# Mutating a minibinder against a bacterial polyketide cyclase/dehydrase

A lone tryptophan marks the binding site on this bacterial polyketide cyclase/dehydrase, where a β-strand runs alongside a helical surface. The binder is a 63-residue miniprotein. All structures are computed, and changes in binding reflect how a structure prediction model scores each variant's interface, not measurement.

Target sequence: MTDVREPDAPASGAAKAGTQDFLASATVTVGANMHDIWAVWVDVNAWKSWDTGIESTKLHGNFKAGNTFTLTPAGGQPMEVTITSATQGEEFSDETVLPFGTIRTSHRMEPLGALVRLTHEVRAEIAEDAVEMFGVKIWPHLQSGLSTALNELAEIVAN

Starting binder sequence: MIKQENEFEFPTLENALEEVKEVEEFKKTSGKDFEKFEIELGEPQISKNGYEYYILKFTFIIK

Here is the predicted structure of the unmutated complex.
């Protein structure tokens, strides 16, 4: 008679089947000059001066698709972020690759009559076995950080 | 006047309800003069890949 009981199956062995997406977006409508907003976006090294979630940033090269910047979140570790799209006066997007998934951020502005509508969006694609950890430990900070930073940006560019 | 609209997704109702608490705390403690502040937690959604998720929306206006 077998007297060996296998332990509860650990999370090991087979490749995980997929990923789960986490999406957060924030949109602000404010009286502002779109050229001023673009100037703030491309001045990556100065982001800590208005974004309270950032300890430091360092742009490597010009602000264009394919180049990177190093971002150190307040209280966190430095990360390398790749600019994936940059359209002057309209939008830029970036991507951060992590061991447990990929975080993609987009930033866009559009005129809305005499106002500007700014949209900031984060899409995290997270390995299925990291979803619980990410959703509890990381995602709330990314969501609140996205919302707070957008409000902070709106305040400094408001006419 | 700044109008801000936020839309956050969550994998579980528990995570979404915890964020509702955080948003209500932000409303109380931010020091901002809100003209409007609305919070809505939607009914569960099903993704293209079959997993359930929840959408929290909150909108505010700062004078």
């Amino acid at each position: 008679m077998t007297d060996v009981r296998e332990p509860d199956a650990p999370a090991s062995g087979a490749a995980k089947a997929g990923t789960q997406d986490f999406l957060a977006s924030a949109t602000v409508t404010v009286g502002a000059n779109m050229h001023d907003i673009w100037a703030v976006w491309v001045d990556v090294n100065a982001w800590k001066s208005w974004d309270t979630g950032i300890e430091s940033t360092k742009l490597h090269g010009n602000f264009k698709a394919g180049n990177t910047f190093t971002l150190t979140p307040a209280g966190g570790q430095p990360m390398e972020v790749t600019i994936t799209s940059a359209t002057q006066g309209e939008e830029f997007s970036d991507e951060t690759v992590l061991p447990f998934g990929t975080i993609r951020t987009s930033h866009r502005m559009e005129p809305l009559g005499a106002l500007v509508r700014l949209t900031h969006e984060v899409r995290a694609e997270i390995a299925e076995d990291a979803v619980e950890m990410f959703g509890v430990k990381i995602w709330p900070h990314l969501q609140s950080g996205l919302s707070t930073a957008l409000n902070e940006l709106a305040e400094i560019v408001a006419n | 006047m700044i109008k801000q609209e936020n839309e956050f997704e969550f994998p579980t109702l528990e995570n979404a309800l915890e964020e509702v608490k955080e948003v209500e705390e932000f409303k109380k403690t931010s020091g901002k003069d809100f003209e409007k502040f609305e919070i809505e937690l939607g009914e569960p959604q099903i993704s293209k890949n079959g997993y359930e998720y929840y959408i929290l929306k909150f909108t505010f206006i700062i004078k």

The binder's first strand pairs with the target's strand: binder K3, E5, E7 and E9 make backbone hydrogen bonds with target T29, T27, S25 and L23. Between them, binder I2, Q4, N6 and F8 reach the target's helical surface. The backbone of binder E9 also bonds to the tryptophan, target W139.

Each round mutates the binder's best version so far, the incumbent, and is judged against it.

## 1. E5->M + F8->M

The modelled interaction gets weaker with E5->M + F8->M. Both positions lie in the binder's first strand. M5 keeps the backbone bond to target T27, while M8 still meets target Q143 but loses A24. A flexible methionine may fill this space less well than a flat ring, though the mutations are not tested separately.

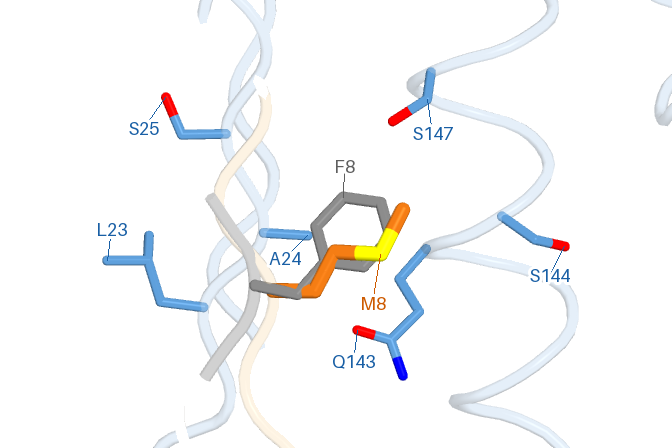
F8->M near target A24 and Q143, with the old side chain in gray, the new one in orange and target residues in blue. Each close-up shows one of several predicted models, with close polar atoms joined by dashes; the discussion ignores those that don't recur across predictions.

## 2. N6->H + E7->Y

N6->H + E7->Y brings a large predicted loss. In the first strand, H6 keeps the hydrogen bond to target S147 and adds contact with A26, while Y7 rests against target L23. However, binder I2 leaves target A154 and E155, and binder Q4 loses its bond to the S147 side chain. The bulkier rings may unsettle the start of the strand.

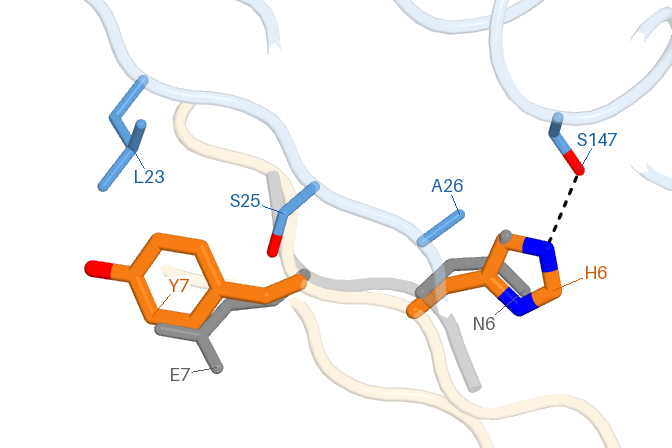
N6->H + E7->Y beside target L23, S25, A26 and S147.

## 3. Q4->M + E9->R

Q4->M + E9->R is predicted to weaken binding sharply, and the model cannot place the binder reliably. The amide of binder Q4 hydrogen-bonds to target S147 and N151, which methionine cannot reproduce. That is a plausible cause, but the charge reversal beside target L23 may contribute.

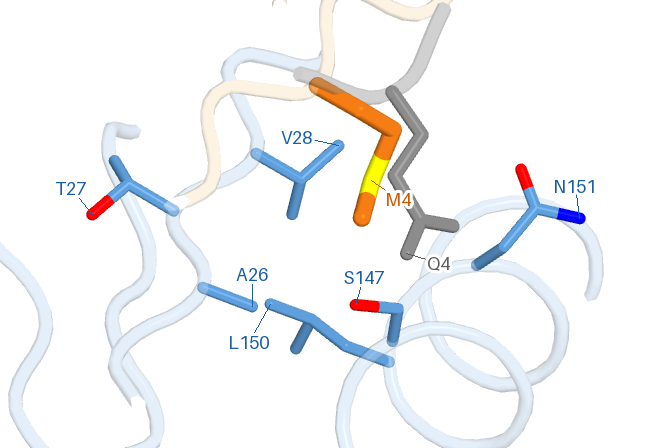
Q4->M among target V28, S147, L150 and N151.

## 4. F8->Q + K32->N

F8->Q + K32->N is far inferior by the score and yields no trustworthy pose. It removes the ring lying against target A24 and Q143, along with a loop lysine that bonds to target N151 and forms a salt bridge with E155. The shorter, neutral asparagine cannot supply that charge pairing. Either change could matter.

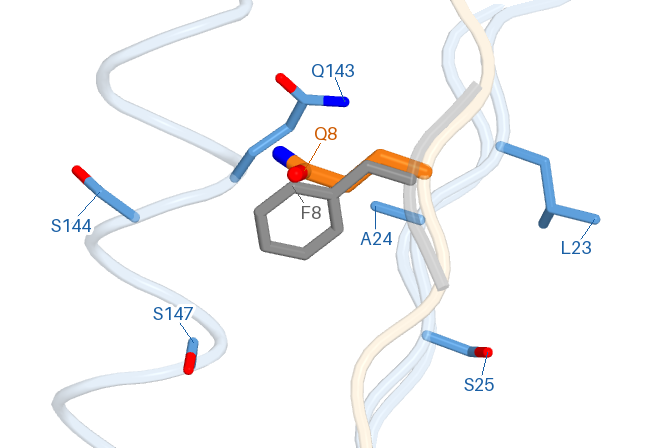
F8->Q near target A24, Q143 and S147, with the variant overlaid on the earlier design's pose.

## 5. N49->A + F58->Y

A large predicted loss follows N49->A + F58->Y. Binder loop residue N49 only grazes target T19, and alanine makes no lasting contact. In the fourth strand, Y58 adds a hydrogen bond to target S147, while binder E9 loses a bond to the target L23 backbone. These small shifts do not explain so large a drop.

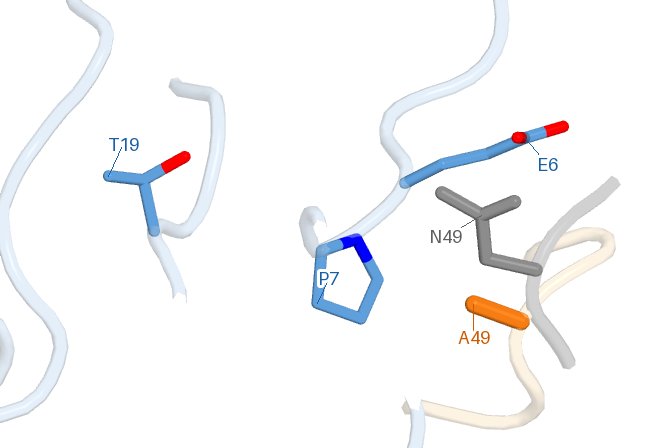
N49->A near target E6, P7 and T19.

## 6. E5->D + Y51->R

E5->D + Y51->R is predicted to weaken binding. D5 preserves the backbone pairing with target T27. In the binder's fourth strand, R51 touches target E128 but gives up the tyrosine's contact with Q20 and its bond to the D21 backbone. Aspartate also suits β-strands poorly, so either mutation may carry the cost.

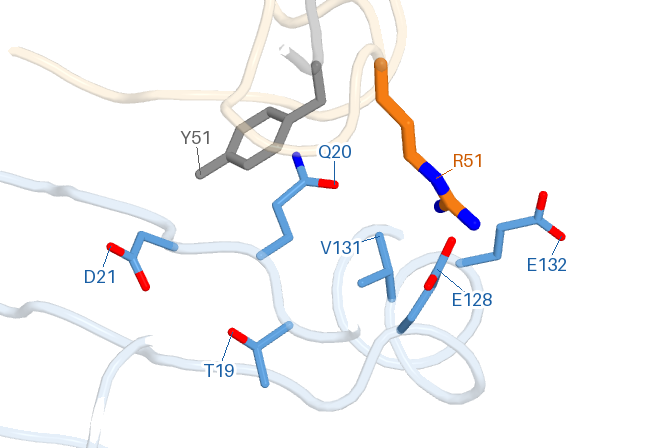
Y51->R near target Q20, D21 and E128.

## 7. Y51->N + F58->S

With Y51->N + F58->S, the modelled interaction gets much weaker. N51 only brushes target Q20 and lacks the bond to D21, while S58 loses the phenylalanine's faint contact with target S147. Shrinking both aromatics in the fourth strand may cost both reach and support for the binder's fold.

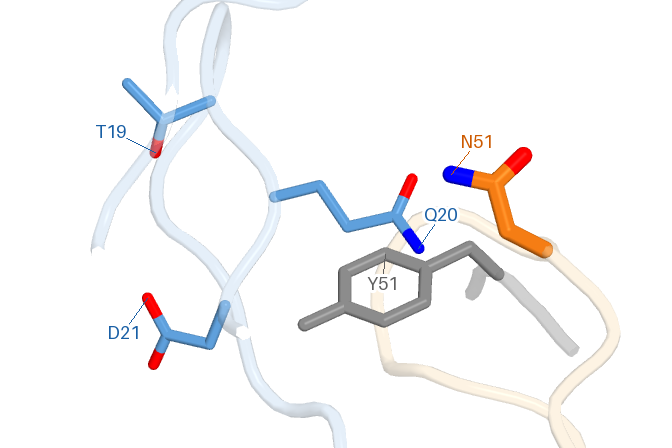
Y51->N beside target T19, Q20 and D21.

## 8. F8->Y + E9->R

F8->Y + E9->R is inferior by the score. Y8 keeps the ring's contacts and adds hydrogen bonds to target S147 and the Q143 backbone. R9 still pairs with target L23, but its backbone bond to Q143 disappears and its positive charge sits near target R123. Repulsion may outweigh the new bonds.

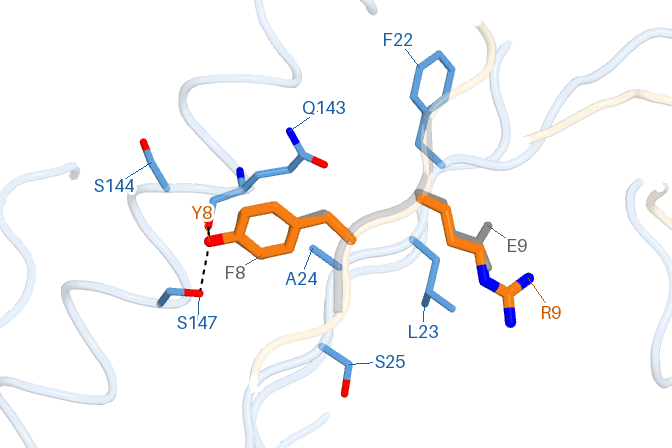
F8->Y + E9->R near target L23, A24, Q143 and S147.

## 9. F10->W + Y51->F

F10->W + Y51->F is predicted to weaken binding greatly. At the end of the first strand, W10 spreads across target W139, P140 and Q143 and hydrogen-bonds to Q143. F51 meets target Q20 and E128 but, lacking a hydroxyl, loses the bond to D21. The contacts alone do not account for the size of the decline.

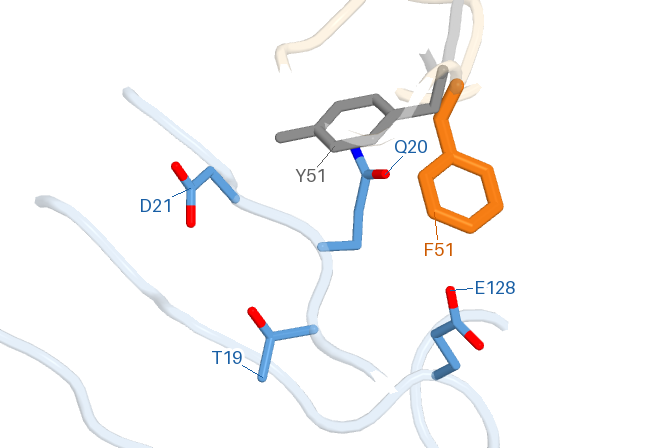
Y51->F near target Q20, D21 and E128.

## 10. F8->E + Y51->R

The result of F8->E + Y51->R is a predicted loss. R51 forms a salt bridge with target E128, and E8 bonds to target S147. Meanwhile, binder Q4 loses its bond to that serine's side chain, and binder E9 loses bonds to target L23 and Q143. A carboxylate in the ring's place may disturb the surrounding polar network.

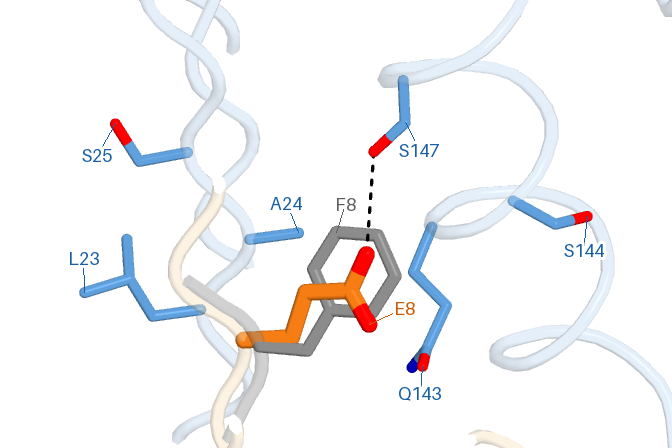
F8->E near target A24, Q143 and S147.

## 11. I2->N + Y51->M

I2->N + Y51->M is far inferior by the score, leaving the binder's position uncertain. Asparagine replaces the nonpolar side chain that rests against target A154 and E155, and methionine cannot repeat the tyrosine's bond to target D21. The pair may loosen both ends of the interface at once.

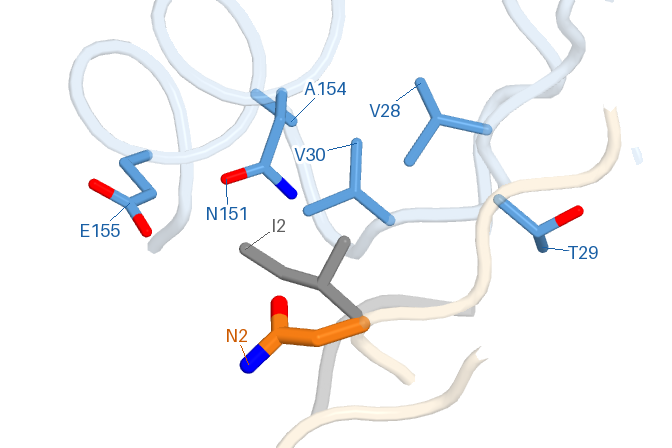
I2->N near target V30, A154 and E155, with the variant overlaid on the earlier design's pose.

## 12. E5->P + P11->E

The modelled interaction gets far weaker with E5->P + P11->E, and no dependable pose emerges. Proline lacks a backbone NH and fits poorly within a strand, so it probably disrupts pairing with target T27. In the following loop, a charged side chain replaces the proline lying against target F22.

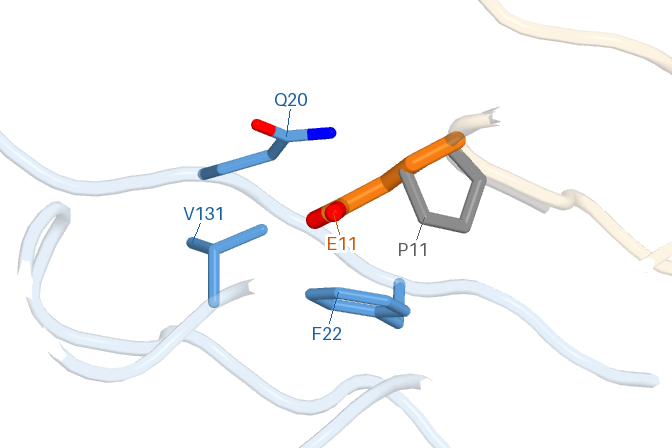
P11->E near target Q20, F22 and V131, with the variant overlaid on the earlier design's pose.

## 13. E9->M + Y51->R

E9->M + Y51->R gives a predicted gain and becomes the incumbent. M9 trades its contacts with target L23 for nonpolar contact with F22, keeping the backbone bonds to W139 and Q143. R51 lies along target Q20 and V131 and forms a salt bridge with E128. Binder P11 now reaches target G135, while binder F8 shifts from target A24 toward S144.

The same arginine accompanies predicted losses in rounds 6 and 10, so its partner seems to matter. Neither mutation is tested alone.

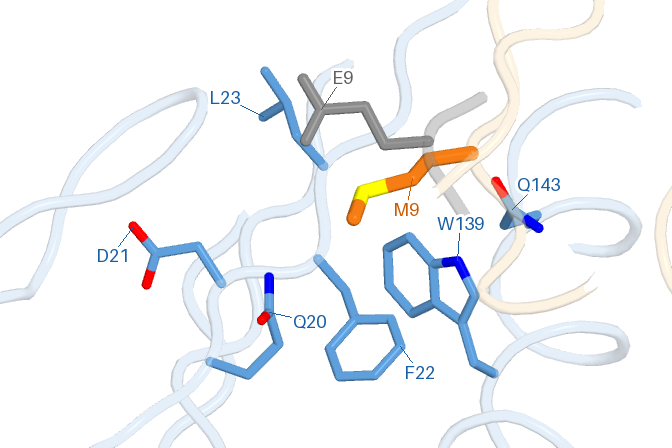
E9->M near target F22, L23, W139 and Q143.

## 14. P11->K + F60->Y

Against the new incumbent, P11->K + F60->Y is predicted to weaken binding. K11 extends over target V131, E132 and G135 and forms a salt bridge with E132. In the fourth strand, Y60 only skims target N151, as phenylalanine does. Binder Q4 loses its hydrogen bond to N151, which, together with a more flexible loop, may offset the new contacts.

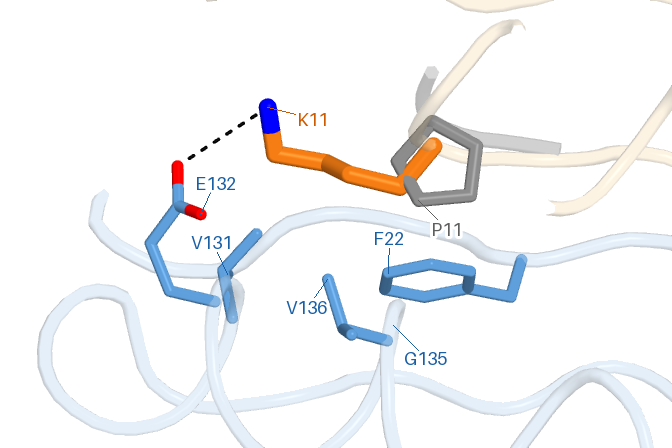
P11->K near target V131, E132 and G135.

## 15. E19->K + F26->W

The modelled interaction gets much stronger with E19->K + F26->W, and both mutations are carried forward. They sit in the binder's helix, where E19 only grazes target S144 and F26 has no lasting target contact. K19 now lies against target Q143 and hydrogen-bonds to it and to the S144 backbone. The larger ring of W26 reaches target T148 and N151.

Binder F8 also settles against target A24 and L146, and binder M9 regains backbone pairing with target L23 while losing its bond to Q143. The longer side chains appear to make the helix a second binding surface, though their separate shares are unknown.

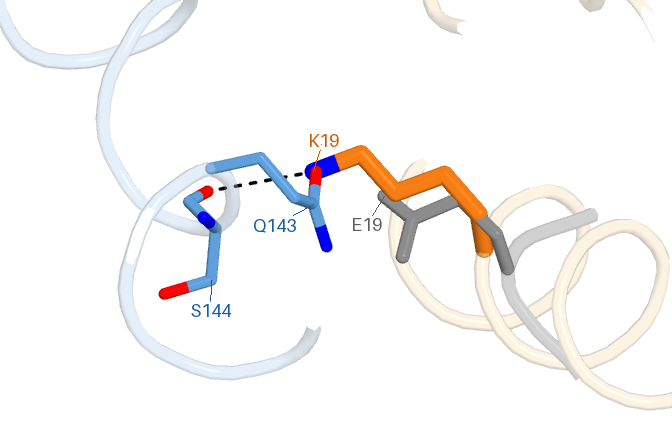
E19->K beside target Q143 and S144.

## 16. N6->H + F8->Q

N6->H + F8->Q produces a large predicted loss, and the pose shifts. Both new side chains bond to target S147, but Q8 lacks the ring's contacts with target A24 and L146. Binder Q4 loses its bond to the S147 backbone. As in round 2, binder I2 leaves target A154 and E155, suggesting that histidine at position 6 displaces the start of the strand.

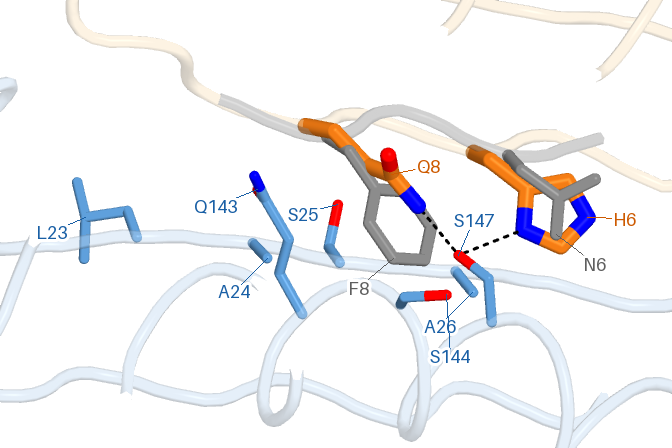
N6->H + F8->Q near target A24, A26, Q143 and S147.

## The resulting design

The best design comes from round 15 and carries E9->M + E19->K + F26->W + Y51->R. It is far superior to the start by the score, and its interface is predicted with confidence.

Final binder sequence: MIKQENEFMFPTLENALEKVKEVEEWKKTSGKDFEKFEIELGEPQISKNGREYYILKFTFIIK

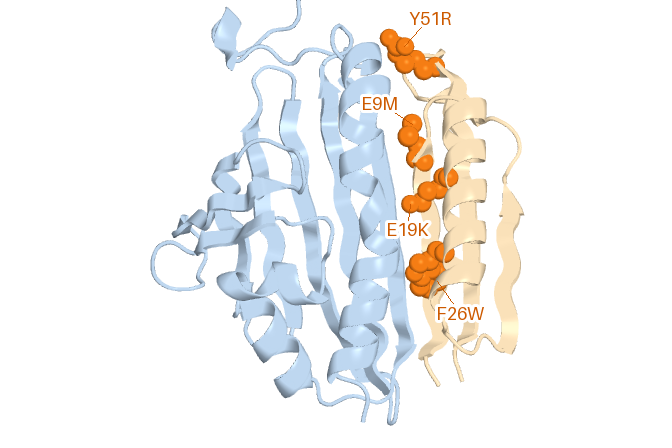
The final complex, with the target in pale blue, the binder in pale orange and the side chains that differ from the start as orange spheres.

## What this target wants

Because mutations come in pairs, preferences at single positions remain inferences. The predictions favor an unbroken binder strand paired with target L23 to T29. Along it, they favor nonpolar I2 against target V30 and A154, the amides Q4 and N6 around target S147 and N151, and the F8 ring between target A24 and L146. M9 and P11 cover target F22.

Beyond that strand, they favor long side chains from the binder's helix: K19 toward target Q143 and S144, and W26 over target T148 and N151. Positive charges meet acidic patches at either end, with binder K32 at target E152 and E155, and binder R51, when combined with M9, at target E128.

The predictions disfavor proline within the pairing strand, histidine at binder position 6, arginine at position 9 and replacement of the F8 ring. An added hydrogen bond or salt bridge is no assurance of a predicted gain, especially when binder Q4 loses part of its hold on target S147 and N151.